Researcher: The target is a carrier domain-containing protein from Desulfosarcina: MREEEIDRIVLEMLGQVAPEAPLGGIVANLPFRDQFEFDSVDFLSFILKLESQTGLKISEMDYPRLASLAGCRSYLNRA

The starting antibody Fv is: VH: EVQLVESGGGVVQPGRSLRLSCAASGFTGSSTYMHWVRQAPGKGLEWVAVIRPDGSRKYYADSVKGRFTISRDNSKSTLYLQMNNLRAEDTAVYYCARDLSQEDTDFFYFYTAMAYWGQGTLVTVSS VL: QSVLTQPPSVSAAPGQKVTISCSGSSSDIGRVGVSWYQQLPGTAPKLLIYDDSKRPSGIPDRFSGSKSGTSATLGITGLQTGDEADYYCGTVDALEQKTVFGGGTKLTVL

Here is the predicted structure of the unmutated complex.
Amino acid sequence: MREEEIDRIVLEMLGQVAPEAPLGGIVANLPFRDQFEFDSVDFLSFILKLESQTGLKISEMDYPRLASLAGCRSYLNRA
Amino acid sequence: EVQLVESGGGVVQPGRSLRLSCAASGFTGSSTYMHWVRQAPGKGLEWVAVIRPDGSRKYYADSVKGRFTISRDNSKSTLYLQMNNLRAEDTAVYYCARDLSQEDTDFFYFYTAMAYWGQGTLVTVSS
Amino acid sequence: QSVLTQPPSVSAAPGQKVTISCSGSSSDIGRVGVSWYQQLPGTAPKLLIYDDSKRPSGIPDRFSGSKSGTSATLGITGLQTGDEADYYCGTVDALEQKTVFGGGTKLTVL
């Protein structure tokens, strides 16, 4: 997938999970939870939505890699 | 001794509003997730709403979404449920409950565990 | 009505063992730890088991919990007449971001 498509998918799923999050100013290398209100339920919901949207099965071991936009780019580019 | 005490229940007509309160006392340490759970007479438990420790995230059952608002005032150790446009189906004993789950310890692994419950307050919606 | 599925009732004699099942989905029981609650007649619920198999302080080890796939099980051994109660499983549906309970199981000790 192109980085633009990855960003669109990730930001769309974040917006569904945390609709009040100010995603326009997101910093790619910082964890989501350090930038806006994002708890562990939000994170797990985000993972499930990514799995549904991409068809991927995401291992719990990989969850820390998906905690930021840059991490999502790296992970999803390799799929 | 830790304690949760609900108040504000009563008999009201359909379409009216009530505000429930839950006073927490004796708890030490950080605020936790707090829940409202209701039980209609002779029926099972129905989760109503939950609020994050800092009040920033709130989740609702579909049956109450748009009509009920959960809130908290941590300076008073009090949880609230504002119930608008009440219906006969909202008749139940309403419990507040305090969760054990601590997000900061296990962010990537989550569970819920309602370890402390009040004795409940009865809301009756009847003409 | 999104509830976890439990048998409506179970029964066993004093001293025996009983199990109570709770069926869910990959977005709830399959991803999030399960809790179990006991409700004695006329009282508030009491936490018995959390995070699938952990017991809070004061809960005897004759109460046990386990999970396999999208199903969870509460086990009660050495049944006593005081165990007669309603039992509920609970968890979070992570996809819907909602807490869910099972419909409850009435345990009768005969």

Where do they meet?

Modeller: At a largely helical site combining acidic E37, D39 and D42 with hydrophobic V41, F43, L44 and L48. Target residues have no prefix, while H: and L: mark the antibody's heavy and light chains, each numbered sequentially. All structures and outcomes here come from computational predictions assessed at the interface, not from measurements.

Researcher: With the starting design as the template, is predicted binding enhanced by H:R52→Y + H:R57→Y? These CDR-H2 arginines form salt bridges with E37 and D42, respectively.

Modeller: No, predicted binding is greatly diminished, and the mutant cannot be placed reliably. Losing positive charge beside the acidic patch is the likely cause.

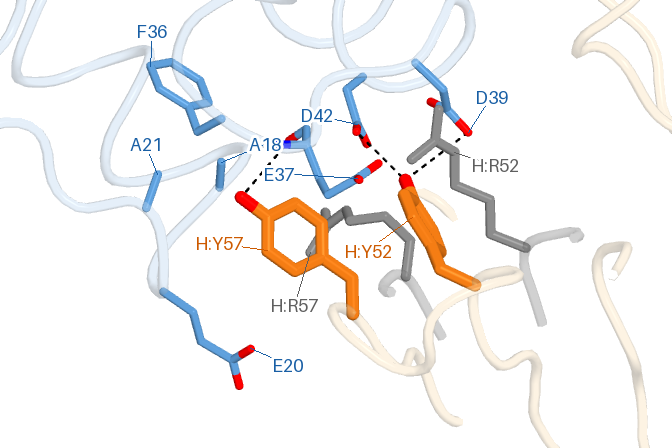
H:R52→Y + H:R57→Y near E37, D39 and D42, with old side chains gray, new ones orange and target residues blue. Here and below, any dashes link polar atoms that lie close in one sampled model; the text goes by what most predictions agree on, which may be fewer bonds.

Researcher: What does H:F108→A + L:L95→F do to predicted affinity? H:F108 lies against F43, Y63, P64 and A67, and L:L95 against L48.

Modeller: It leaves predicted affinity about the same. The alanine has no lasting contact, while L:F95 rests on L48, K49 and S52 and hydrogen-bonds through its backbone to S45 and K49. A gain may be offsetting a loss. The template stays.

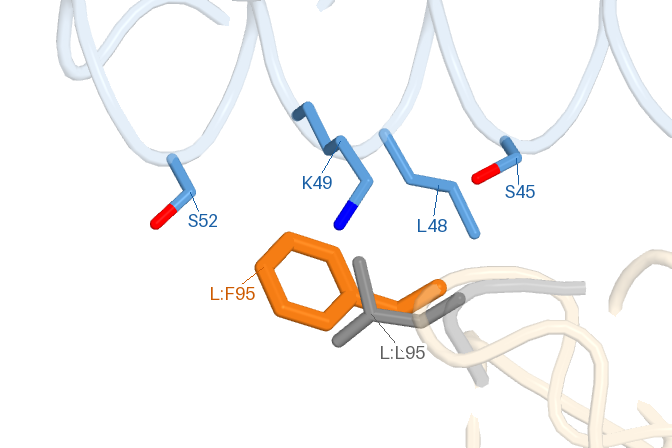
L:L95→F beside S45, L48, K49 and S52.

Researcher: Is H:F107→L + H:F108→L likely to harm binding? In CDR-H3, H:F107 covers R33, F38, D39, S40 and F43, next to H:F108's patch.

Modeller: Yes, it is predicted to be harmful, and no dependable pose emerges. Leucines remain hydrophobic but may not cover this surface as two flat rings do.

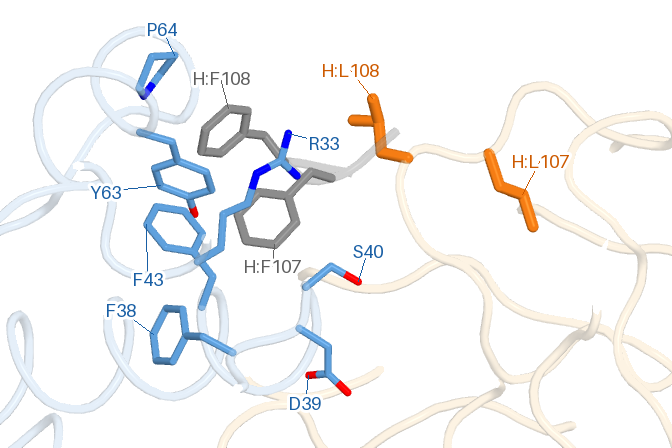
H:F107→L + H:F108→L laid onto the template's pose, with R33, F38, F43, Y63 and P64.

Researcher: Is modelled binding enhanced by H:S56→I + H:R57→N? The serine hydrogen-bonds to E37, and the arginine pairs with D42.

Modeller: No, modelled binding is essentially unaltered, so the template stays. H:I56 makes no stable contact, and H:N57 only grazes E37 and D42. H:R52 gains a salt bridge to D39, which may compensate.

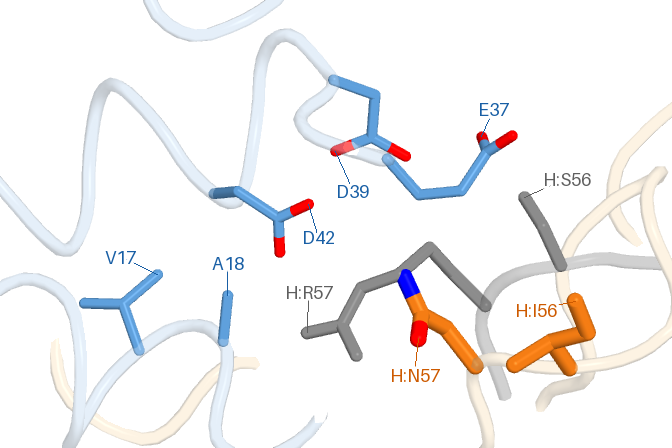
H:S56→I + H:R57→N near E37, D39 and D42.

Researcher: What does H:R57→N + L:Q97→Y do to computed affinity? L:Q97, in CDR-L3, touches V41 and S45 and hydrogen-bonds to D42, H:R57's partner.

Modeller: It reduces computed affinity and leaves the pose uncertain. H:R57→N is tolerated in the previous mutant, so I suspect the tyrosine, or the removal of both these partners of D42 at once.

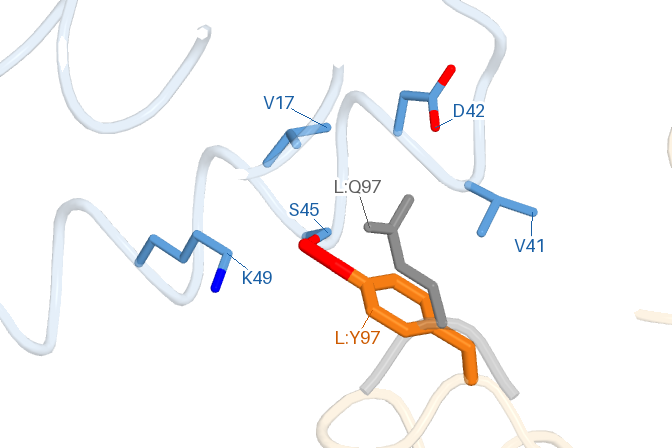
L:Q97→Y near V41, D42 and S45.

Researcher: Is H:F107→Y + L:Q97→R likely to harm binding? It alters the ring lying between R33 and F43, and the glutamine bonded to D42.

Modeller: No, it is predicted to be beneficial, and this mutant becomes the template. H:Y107 keeps the ring's packing and adds hydrogen bonds to the backbone of F38 and D39. L:R97 forms a salt bridge with D42 and reaches V17. Both the added hydroxyl and the complementary charge plausibly help, though their effects cannot be separated.

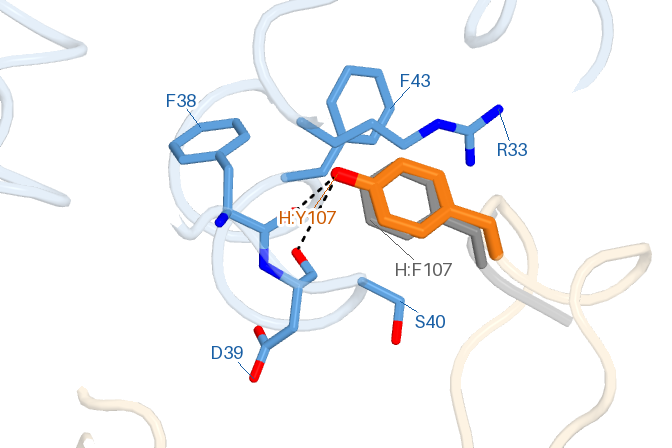
H:F107→Y among R33, F38, D39, S40 and F43.

Researcher: Is predicted binding enhanced by H:Y109→F + H:F110→N? H:Y109 just brushes E60, while H:F110 rests on S40 and V41.

Modeller: No, predicted binding is sharply diminished, with no trustworthy pose. A small polar amide probably cannot replace a ring against V41, although the other mutation may contribute.

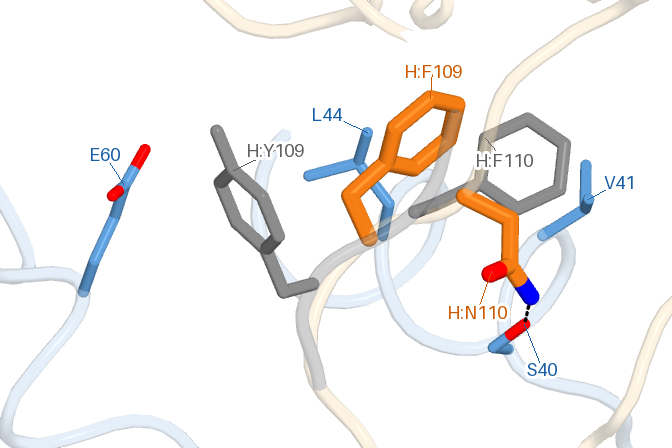
H:Y109→F + H:F110→N with S40, V41, L44 and E60.

Researcher: What does L:A94→F + L:L95→Y do to expected affinity? L:A94 sits against L44 with its backbone bonded to S45, and L:L95 touches L48.

Modeller: It reduces expected affinity greatly, and the complex has no reliable arrangement. Since an earlier mutant accommodates a ring at L:95, crowding at L:94 seems the likelier problem.

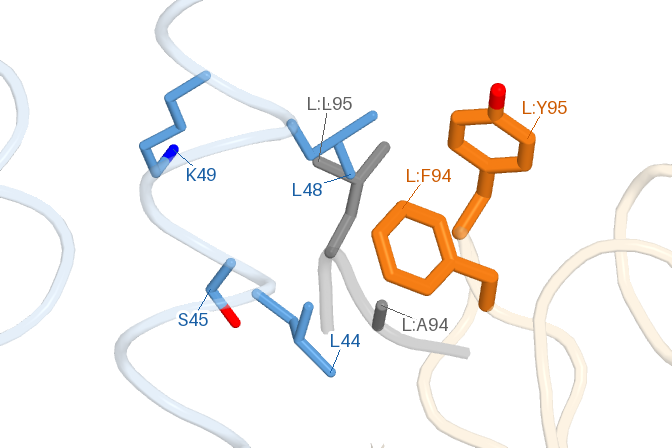
L:A94→F + L:L95→Y beside L44, S45, L48 and K49.

Researcher: Is H:Y109→R + H:F110→Y likely to harm binding? These are again the residues brushing E60 and resting on S40 and V41.

Modeller: No, the predicted benefit is large, and this becomes the template. H:Y110 extends its packing to L44, while H:R109 only skims S40 and E60. Elsewhere, H:Y33 gains contact with V41 and L:L95 with K49, and L:R97 leaves V17 and hydrogen-bonds to S45. Broader packing and more positive charge near an acidic target may both matter.

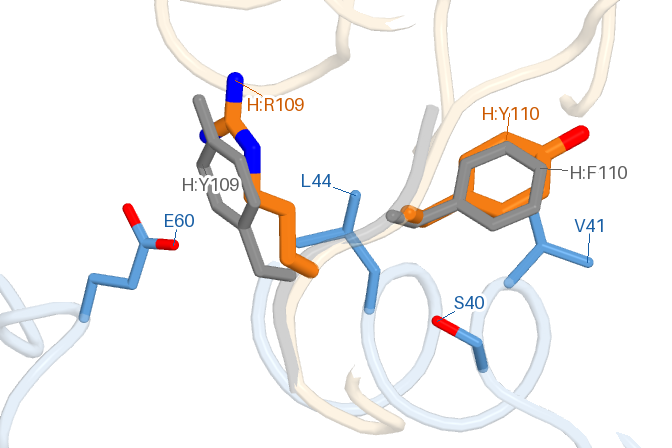
H:Y109→R + H:F110→Y with S40, V41, L44 and E60.

Researcher: Is computed binding enhanced by H:Y111→R + L:T99→S? Neither original residue touches the target consistently.

Modeller: Yes, computed binding is enhanced, and both mutations join the template. The new residues make no steady contact either. H:Y110's backbone gains a hydrogen bond to S40, while H:Y107 loses its bond to D39's backbone. These contacts do not explain the gain, which might reflect loop shape or overall charge.

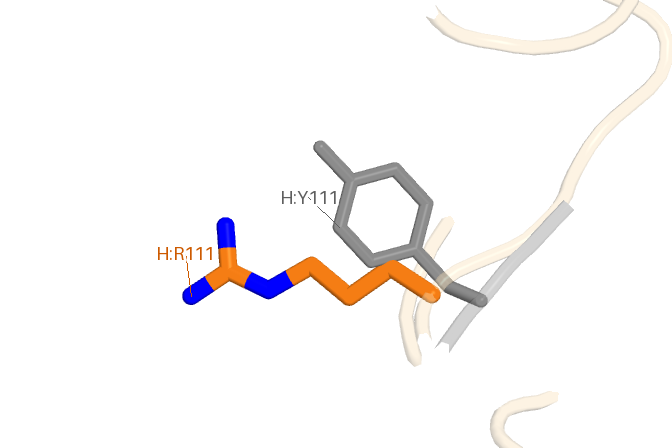
H:Y111→R, with no target residue near enough to draw.

Researcher: What does H:R57→K + H:Y107→W do to predicted affinity? H:R57 now pairs with E20 and D42, touches A18 and bonds to the backbone of V17 and E37. H:Y107 hydrogen-bonds to F38 and S40.

Modeller: It reduces predicted affinity severely. Lysine retains only D42. Tryptophan still packs and reaches A67, but lacks the tyrosine's hydrogen bonds. Preserving charge and aromaticity apparently is not enough when hydrogen bonds go at both positions.

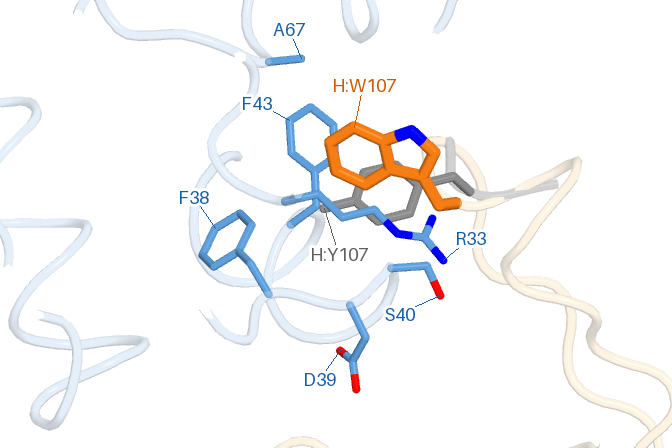
H:Y107→W among R33, F38, S40, F43 and A67.

Researcher: Is H:D54→N + H:S56→F likely to harm binding? H:D54 lies close to the similarly charged E37, and H:S56 now only grazes E20.

Modeller: No, it is predicted to be neutral, and the template stays. H:N54 hydrogen-bonds to E37, and H:F56 lies against E20 and E37. However, H:R52 loses its salt bridge to E37, perhaps cancelling the relief from repulsion.

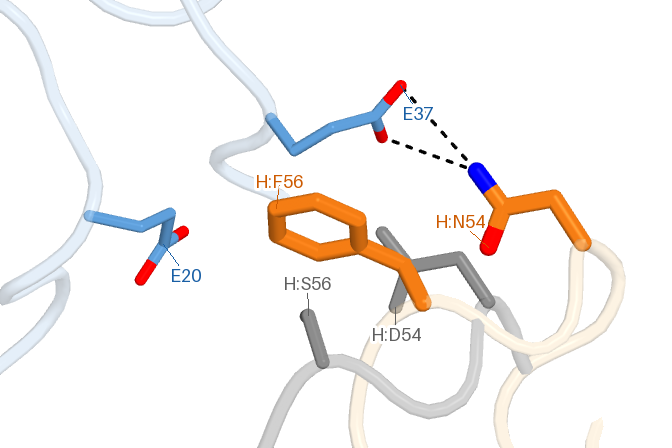
H:D54→N + H:S56→F beside E20 and E37.

Researcher: Is modelled binding enhanced by H:Y110→Q + L:L95→D? The tyrosine covers S40, V41 and L44, and the leucine L48 and K49.

Modeller: No, modelled binding is much diminished. H:Q110 still meets V41 and L44 but loses S40, and L:D95 scarcely reaches L48. A salt bridge that H:R109 makes with E60 in the template also disappears. Polar replacements probably suit these hydrophobic surfaces poorly.

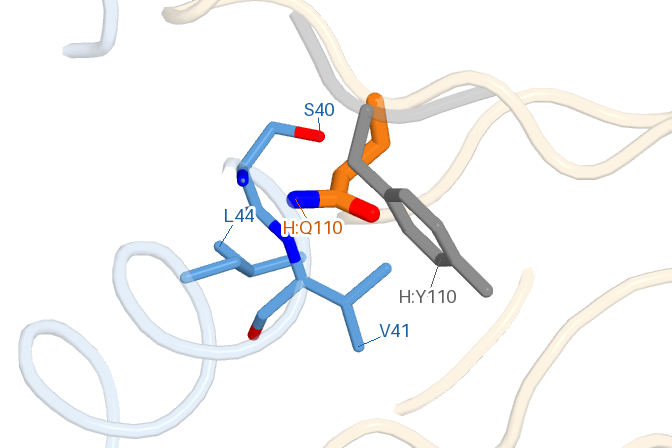
H:Y110→Q beside S40, V41 and L44.

Researcher: What does H:R57→H + L:R97→Y do to computed affinity? Both arginines form salt bridges with D42.

Modeller: It reduces computed affinity greatly. H:H57 has no persistent contact, and L:Y97 keeps V41 and S45 but not D42. As with H:R57→N + L:Q97→Y, depriving D42 of partners from both chains looks costly.

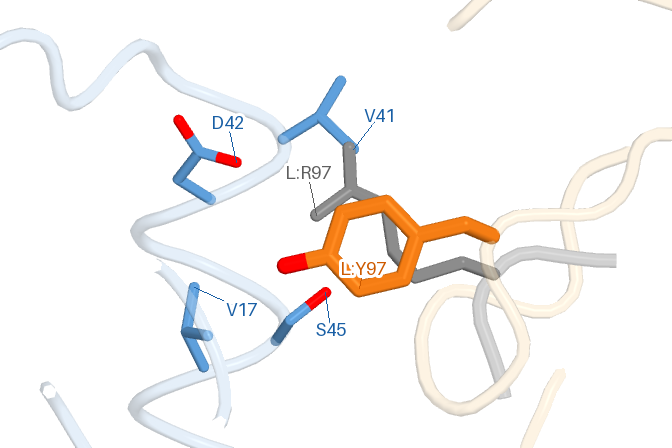
L:R97→Y with V17, V41, D42 and S45.

Researcher: Is H:R52→N + H:Y110→D likely to harm binding? H:R52 now pairs with E37, D39 and D42, while H:Y110 spans S40, V41 and L44.

Modeller: Yes, it is predicted to be very harmful. H:N52 loses those salt bridges, and H:D110 only skims S40. Removing a positive charge and adding a negative one probably disfavors this acidic site, on top of the lost packing.

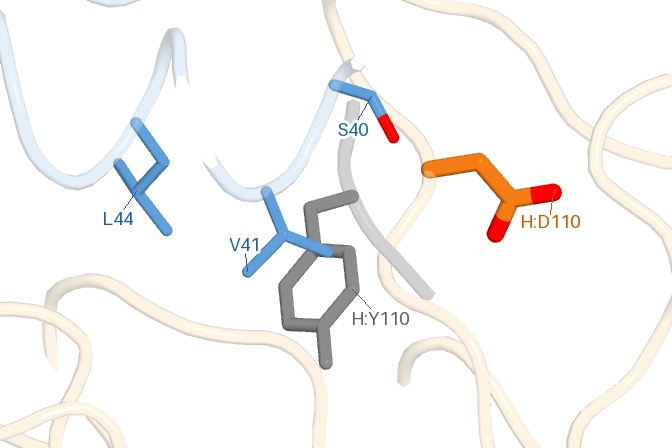
H:Y110→D near S40, V41 and L44.

Researcher: Is predicted binding enhanced by H:D54→Y + H:Y110→W? That replaces the aspartate near E37 and the same tyrosine over S40, V41 and L44.

Modeller: No, predicted binding is strongly diminished. H:Y54 finds no stable partner. H:W110 keeps its packing with S40 and V41 but loses L44 and the backbone bond to S40, and L:A94 loses its bond to S45. The larger ring may shift the neighboring loops, though it is not tested alone.

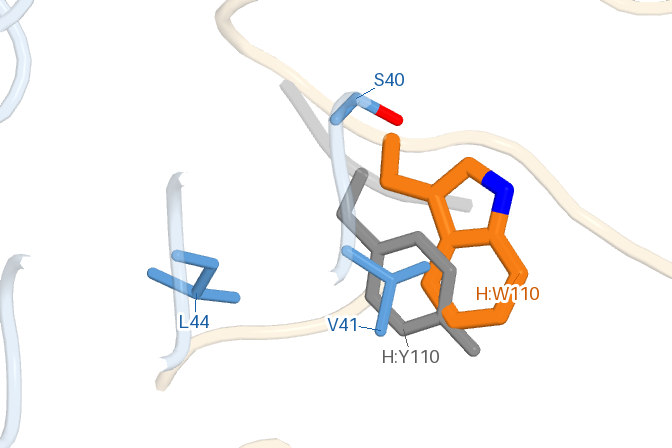
H:Y110→W with S40, V41 and L44.

Researcher: What does H:Y107→T + H:Y110→T do to expected affinity? Together these rings cover R33 and much of the stretch from F38 to L44.

Modeller: It reduces expected affinity steeply. H:T107 retains only R33, while H:T110 still touches V41 and L44 and bonds to S40's backbone. Threonine offers a hydroxyl but probably too little surface to stand in for the rings.

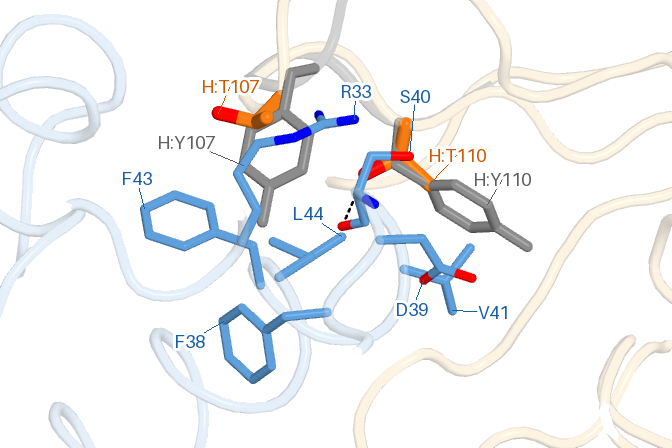
H:Y107→T + H:Y110→T among R33, F38, S40, V41, F43 and L44.

Researcher: Which design comes out best overall?

Modeller: The template carrying H:F107→Y + H:Y109→R + H:F110→Y + H:Y111→R + L:Q97→R + L:T99→S. It has a confidently modelled interface and is predicted to bind far better than the start.

Its sequence is: VH: EVQLVESGGGVVQPGRSLRLSCAASGFTGSSTYMHWVRQAPGKGLEWVAVIRPDGSRKYYADSVKGRFTISRDNSKSTLYLQMNNLRAEDTAVYYCARDLSQEDTDYFRYRTAMAYWGQGTLVTVSS VL: QSVLTQPPSVSAAPGQKVTISCSGSSSDIGRVGVSWYQQLPGTAPKLLIYDDSKRPSGIPDRFSGSKSGTSATLGITGLQTGDEADYYCGTVDALERKSVFGGGTKLTVL

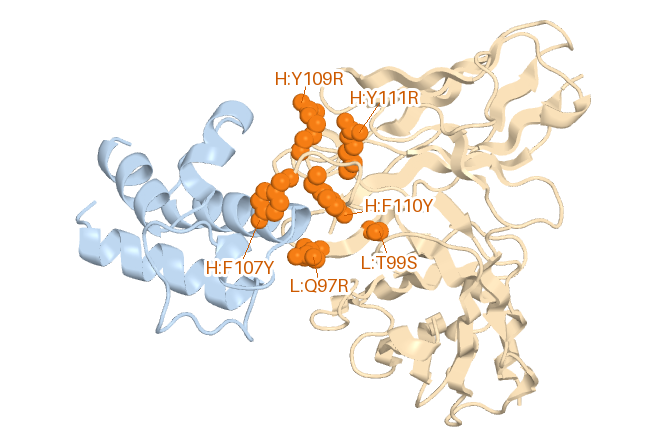
The whole final complex, with the target pale blue, the antibody pale orange and side chains that differ from the start as orange spheres.

Researcher: What does this target want from a binder?

Modeller: The predictions favor arginines around the acidic patch: H:R52 toward E37, D39 and D42, H:R57 toward E20 and D42, and L:R97 toward D42, with H:R109 reaching E60 separately. They favor aromatic packing from CDR-H3, with tyrosines at H:107 and H:110 on the stretch around S40 and phenylalanine at H:108 against F43 and Y63. Along L44 and L48, they favor a small residue at L:94 and a hydrophobic one at L:95.

Because the mutations come in pairs, these individual preferences are inferences. The predictions argue against stripping several partners from the acidic patch, shrinking the two tyrosines or enlarging them to tryptophan, crowding L:94, and placing aspartate against the hydrophobic surface.